Engineer: The target is a sigma-54-dependent Fis family transcriptional regulator from an Omnitrophica bacterium, possibly just one domain: MVTIQAPPLRDHLEDLEELVRHFTLRISAREGLPEKSPSHGFLDALRKWHWPGNVRELENTIESALILGEGEHFEVQDLPSYIRTREPSGTLPPSQASPETSIPESATLEEVEKRMLMKALDECGGNQSEAARRLGITRRTLAYRREKYGI

The starting design is a 90-residue minibinder: SVLMVISRYERLVKSIYREKYKIHKKIYREFLEKASKNPSNYDYYYAEYRKKVDKLNDIYDYILEKFYAIFLILLKIAIERSKERAKLNA

Modelled complex:
Amino acid sequence: MVTIQAPPLRDHLEDLEELVRHFTLRISAREGLPEKSPSHGFLDALRKWHWPGNVRELENTIESALILGEGEHFEVQDLPSYIRTREPSGTLPPSQASPETSIPESATLEEVEKRMLMKALDECGGNQSEAARRLGITRRTLAYRREKYGI
Amino acid sequence: SVLMVISRYERLVKSIYREKYKIHKKIYREFLEKASKNPSNYDYYYAEYRKKVDKLNDIYDYILEKFYAIFLILLKIAIERSKERAKLNA
């Protein structure tokens, strides 16, 4: 019997960035790894490839880049050599400096912990997995603390 | 001081994750090596990899939980000392 298959990925390259985000979120949760965002050069290299393995090949590429790669972003060097294009690389600016921590001298333990939780959540854009990792706790513990403090 | 306790804890957490990620990369590279040498057993080696990563995550979740509990104790002590110092300097 004929199996209906999705169109080749090369015919849907406009969807590429959304697919990268989708696989990044799913794989990072499964592997227990921090999420990454793709650099412009990473996406450009992906757009130039013809994807003979279609969406499955893309997923495997993202998995390998997430596990083996370094840094906070997917970079071109995180791709297999057969996908990479040699590009003149602009140096990315450093990320913004961390905000200062300020603790009032009259604070209770609960007030200090609440402030730490709120700060981590704000810095991570509400991403509980990233905030929990920054705080050195599990996502489940973070959820419990948020409920406790009404945040 | 309170800020010193927080800063030391933040450095400790980063150090713990650095070690975890080193182990994770090693486990994945071992899987890739086995799979490349015997591709017909790919699914078996991936399942073995999966089990090792799940165990790694469980171990480090436990370790981090224990250090967080200790951190809260040290933080409470530092807060109490800070309050005493403020009163003596008032």

How does it sit?

Analyst: Every structure and effect here is predicted, and none is measured. Two binder helices span two target patches. Binder Tyr28 rests against target Ile67 and Leu68, with polar contacts around target Glu31 nearby. Farther along, binder Phe71, Leu75 and Ile79 cover hydrophobic target Leu109, Val112 and Met116.

Engineer: What do the binder mutations L3N and S82A do?

Analyst: Leu3 grazes target Thr101 and Ile103, and Ser82 grazes target Glu105. The pair is predicted to be harmless, but isn't kept. Asn3 still brushes Thr101 and Ala82 has no steady partner, suggesting these fringe contacts matter little.

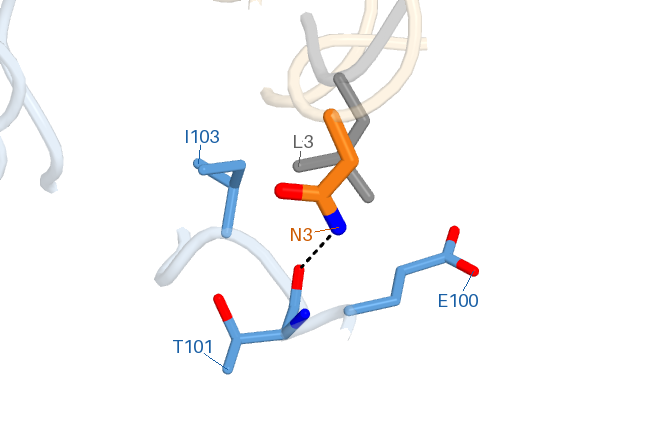
L3N is shown near target Glu100, Thr101 and Ile103, with the old side chain gray, the new orange and target residues blue. These views use one predicted model apiece and draw its polar contacts as dashes; a bond that most other predictions lack is treated as absent in the text.

Engineer: And L64I with L75W?

Analyst: Leu64 lies against target Gly136, and Leu75 against target Leu109 and Val112. This step scores far below the start. No reliable pose emerges, so crowding by tryptophan or poor fit of branched isoleucine is only a guess.

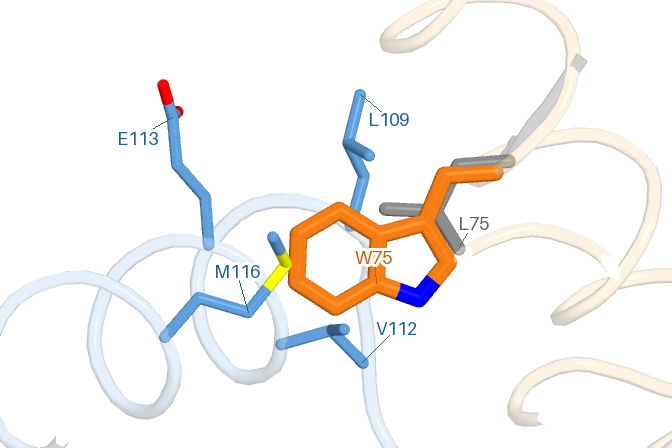
L75W is overlaid on the earlier pose, beside target Leu109, Val112, Glu113 and Met116.

Engineer: What about L3Q, I6Q and L75M?

Analyst: Leu3 is peripheral, Ile6 meets target Met116, and Leu75 covers target Leu109 and Val112. The trio is predicted to weaken binding greatly. The binder can't be placed with confidence; perhaps polar Gln6 or flexible Met75 suits that greasy patch poorly.

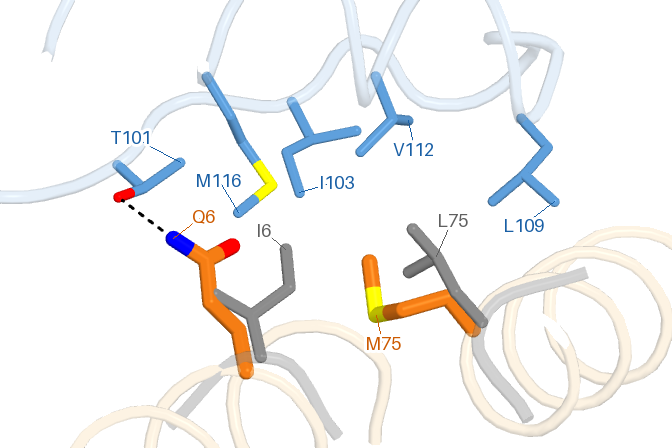
I6Q and L75M appear with target Thr101, Ile103, Leu109, Val112 and Met116.

Engineer: How about L3N with Y17H?

Analyst: Leu3 sits at the edge, while Tyr17 leans on target Arg133. The variant outperforms the start in silico and becomes the running best. Asn3 stays peripheral, and His17 keeps the Arg133 contact while adding a hydrogen bond to its backbone. That bond may explain the gain, although binder His24 and Tyr49 lose theirs to target Glu31.

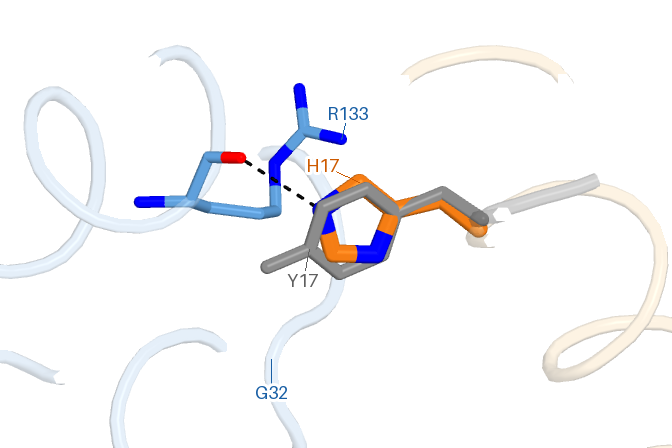
Y17H is drawn with target Gly32 and Arg133.

Engineer: From there, M4S and Y21R?

Analyst: Met4 has no steady partner, and Tyr21 touches target Leu33. The result is about level, so neither is kept. Ser4 stays free, while Arg21 hydrogen-bonds to the backbone of target Leu66, Ile67 and Gly69. Repulsion from nearby target Lys36 may offset those bonds.

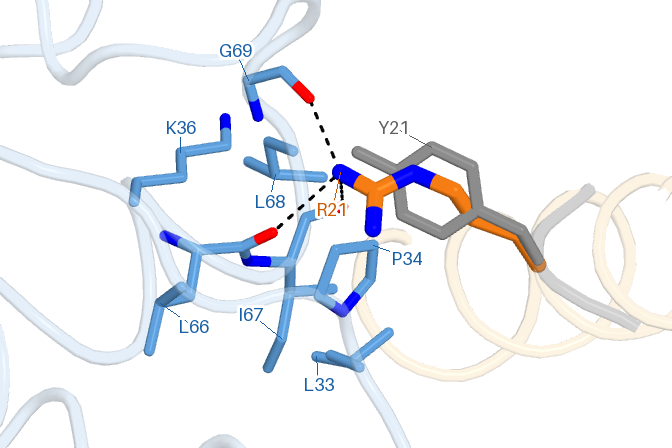
Y21R is shown among target Leu33, Lys36, Leu66, Ile67 and Gly69.

Engineer: What of Y42K, N57R and E65Y?

Analyst: Tyr42 skims target Asn60, Asn57 skims target Arg30 and Glu31, and Glu65 hydrogen-bonds to target Thr138. The set is predicted to be harmful. None of the replacements holds a steady contact, and losing the Thr138 bond is one plausible cause.

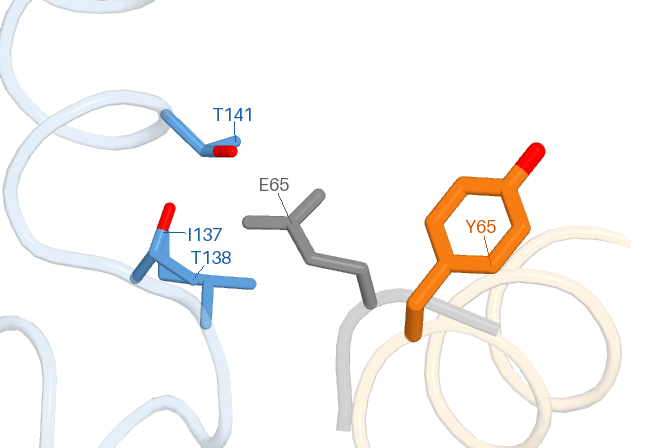
E65Y appears beside target Ile137, Thr138 and Thr141.

Engineer: And Y9N, V53A and L64H?

Analyst: Tyr9 lies against target Leu135 and bonds to its backbone, Val53 grazes target Glu31, and Leu64 covers target Gly136. This step scores above the running best, and all three carry forward. Asn9 only brushes Leu135, while Ala53 and His64 keep their predecessors' contacts. The benefit may be indirect: binder Tyr21 gains a hydrogen bond to the backbone of target Gly32, and binder Tyr28 and Glu65 settle against target Glu63 and Ile137, respectively.

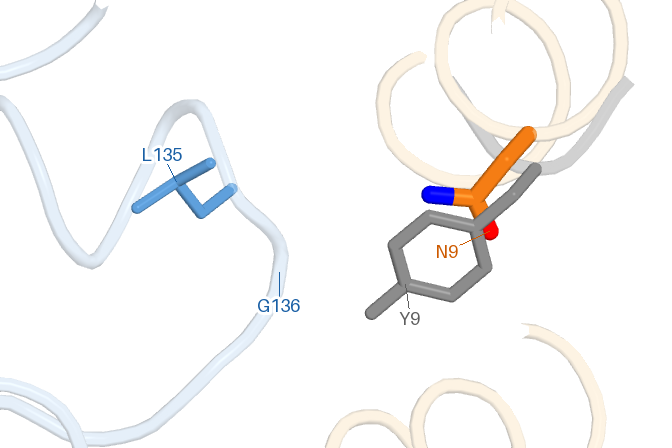
Y9N is drawn beside target Leu135 and Gly136.

Engineer: What happens with R50S and N57H?

Analyst: Arg50 forms a salt bridge with target Glu31, despite sitting near target Arg30, and Asn57 hydrogen-bonds to the same glutamate. The pair underperforms in silico. His57 retains that bond, but Ser50 loses contact, so the missing salt bridge may be responsible, along with backbone bonds lost by binder Lys20 and Tyr21.

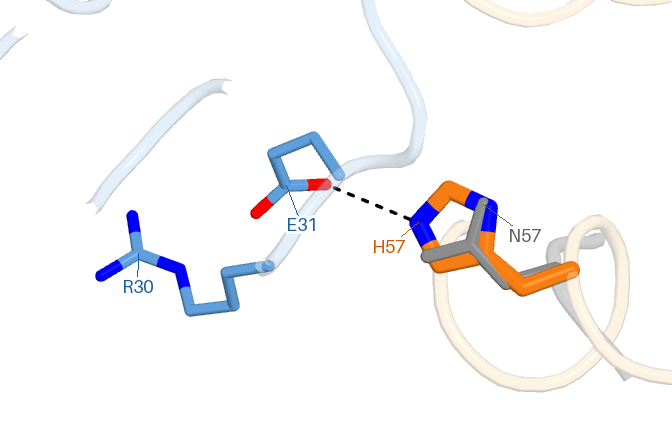
N57H is shown with target Arg30 and Glu31.

Engineer: How do H64M and E65R fare?

Analyst: His64 covers target Gly136, while Glu65 touches target Ile137 and hydrogen-bonds to target Thr138 and Thr141. The variant scores far below the running best. Met64 still meets Gly136, but Arg65 has no steady partner, probably because arginine cannot accept hydrogen bonds from the backbone and threonine hydroxyls as a carboxylate does.

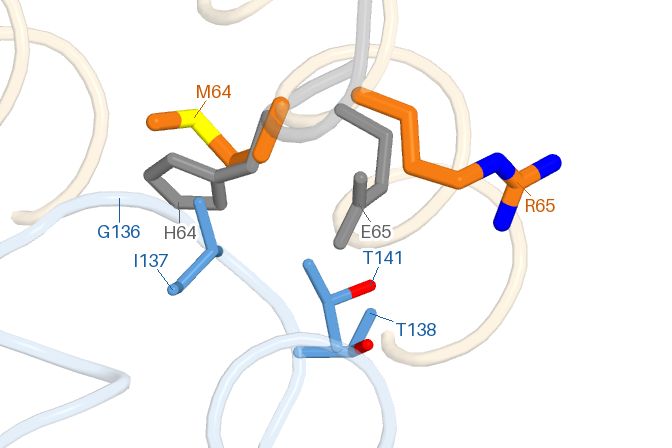
E65R and H64M appear with target Gly136, Ile137, Thr138 and Thr141.

Engineer: And I6V with I79L?

Analyst: Ile6 now only skims target Ile103, Val112 and Met116, and Ile79 rests on target Leu109 and Val112. These mutations are predicted to be harmless, though they aren't adopted. Val6 loses touch, but Leu79 keeps both partners, so a similar hydrophobic side chain apparently suffices there.

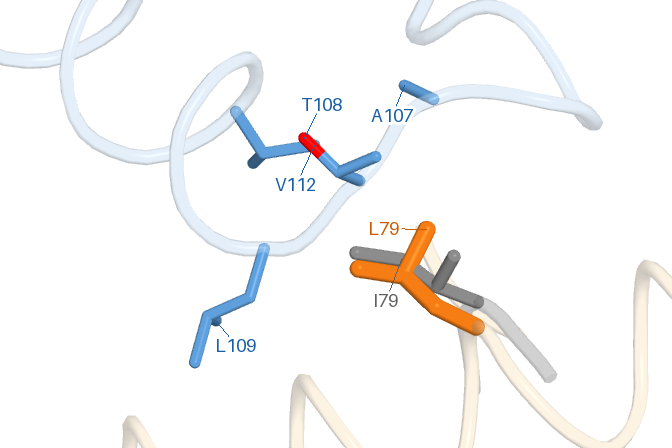
I79L is drawn near target Ala107, Thr108, Leu109 and Val112.

Engineer: What about N3F and V13L?

Analyst: Asn3 brushes the target loop around Thr101, and Val13 nestles against target Leu135 and Gly136. Binding is predicted to weaken. Phe3 stays marginal, Leu13 keeps only Gly136, and binder Tyr21 and Glu65 lose some contacts. The larger leucine may nudge the helices out of position.

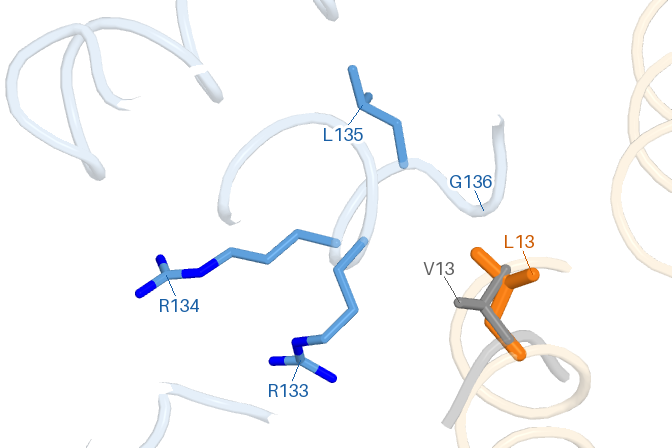
V13L is shown beside target Arg133, Arg134, Leu135 and Gly136.

Engineer: Then N9Y, A35L and K66E?

Analyst: Asn9 grazes target Leu135, while Ala35 and Lys66 lack steady partners. This step scores below the running best. Tyr9 regains its packing and backbone bond with Leu135, the other two stay free, and binder Tyr28 leaves target Glu63. These contacts don't clearly explain the decline.

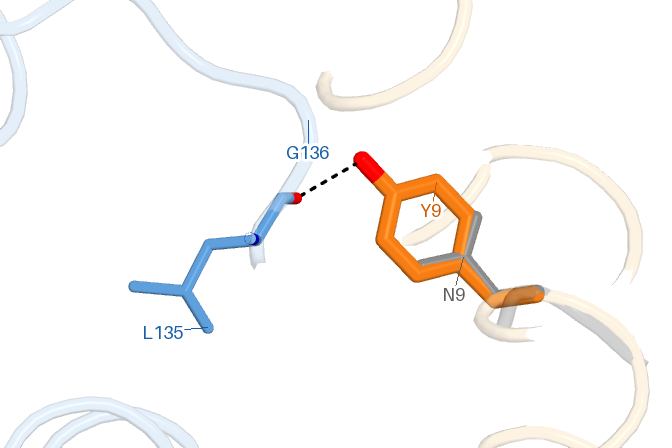
N9Y appears with target Leu135 and Gly136.

Engineer: What do K25A, Y42V and L75K do?

Analyst: Lys25 lies along target Ile67 and Leu68 and forms a salt bridge with target Glu70. Tyr42 skims target Asn60, and Leu75 covers target Leu109 and Val112. The combination is predicted to be very harmful. There is no trustworthy pose, but removing the bridge or putting charge on the hydrophobic patch could each contribute.

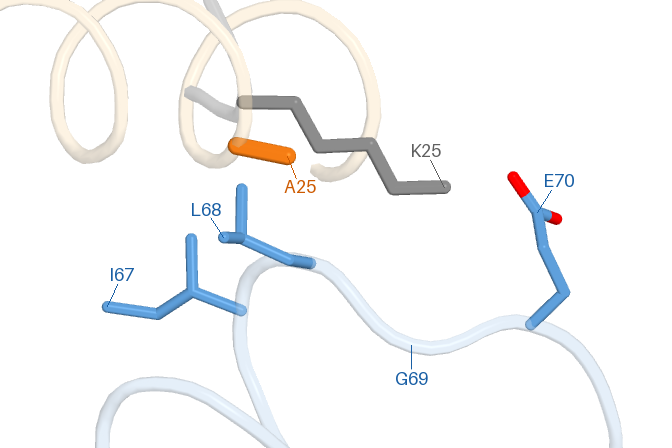
K25A is overlaid on the earlier pose, near target Ile67, Leu68, Gly69 and Glu70.

Engineer: And S40G with L74E?

Analyst: Neither Ser40, in the binder's loop, nor Leu74, on its second helix, steadily touches the target. The variant outperforms the running best in silico and replaces it. The new residues have no steady partners either, so contacts don't explain this. Glycine might ease the turn, and glutamate might suit solvent better.

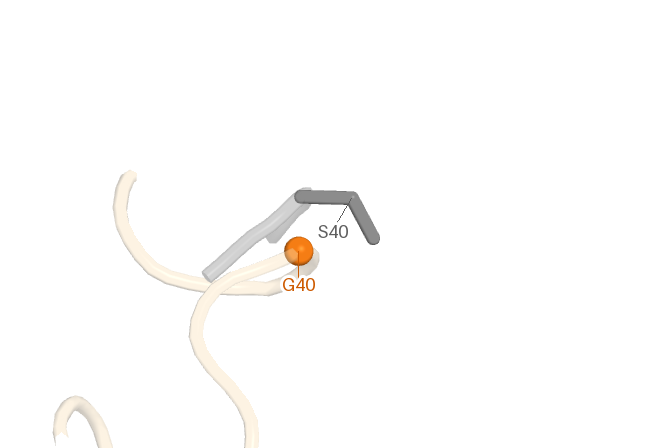
S40G is shown, with no target residue close enough to draw.

Engineer: How about N9Y with A69E?

Analyst: Asn9 brushes target Leu135, and Ala69 has no steady partner. The pair scores about level and isn't kept. Glu69 stays free, while Tyr9 again bonds to the Leu135 backbone, suggesting that bond adds little.

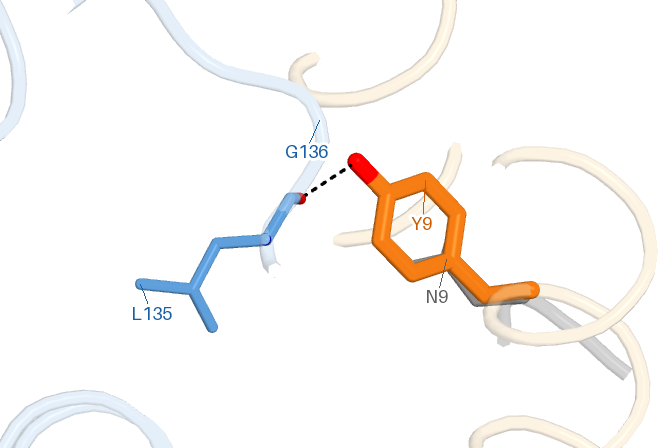
N9Y is drawn next to target Leu135 and Gly136.

Engineer: Which design is best overall?

Analyst: The one carrying L3N, Y9N, Y17H, S40G, V53A, L64H and L74E. It scores far above the start, with a confidently predicted interface: SVNMVISRNERLVKSIHREKYKIHKKIYREFLEKASKNPGNYDYYYAEYRKKADKLNDIYDYIHEKFYAIFLIELKIAIERSKERAKLNA

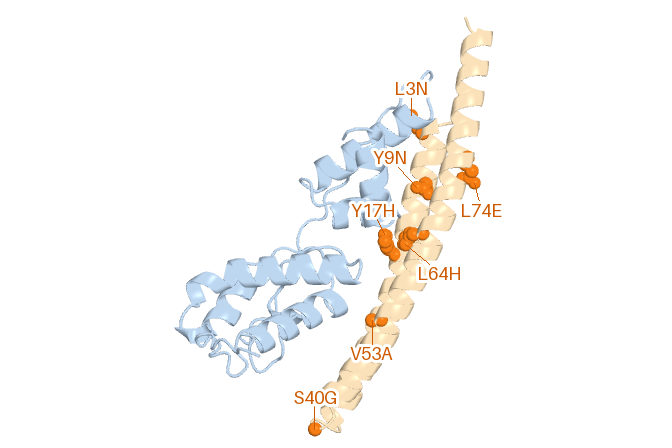
The final complex shows the target in pale blue and the binder in pale orange, with changed side chains as orange spheres.

Engineer: So what does this target want?

Analyst: The predictions favor aliphatic side chains at binder positions 75 and 79, against target Leu109 and Val112, and a carboxylate at 65 for target Thr138 and Thr141. They favor positive binder Lys25 and Arg50 opposite target Glu70 and Glu31, compact Val13 beside target Leu135, and His17 bonding to the backbone of target Arg133. Aromatic binder Tyr21 and Tyr28 cover target Leu33 and Leu68.

Because the mutations come in groups, these preferences are inferences. With that caution, the predictions argue against bulk or charge at binder position 75, polarity at 6, replacing Glu65 and removing those salt bridges.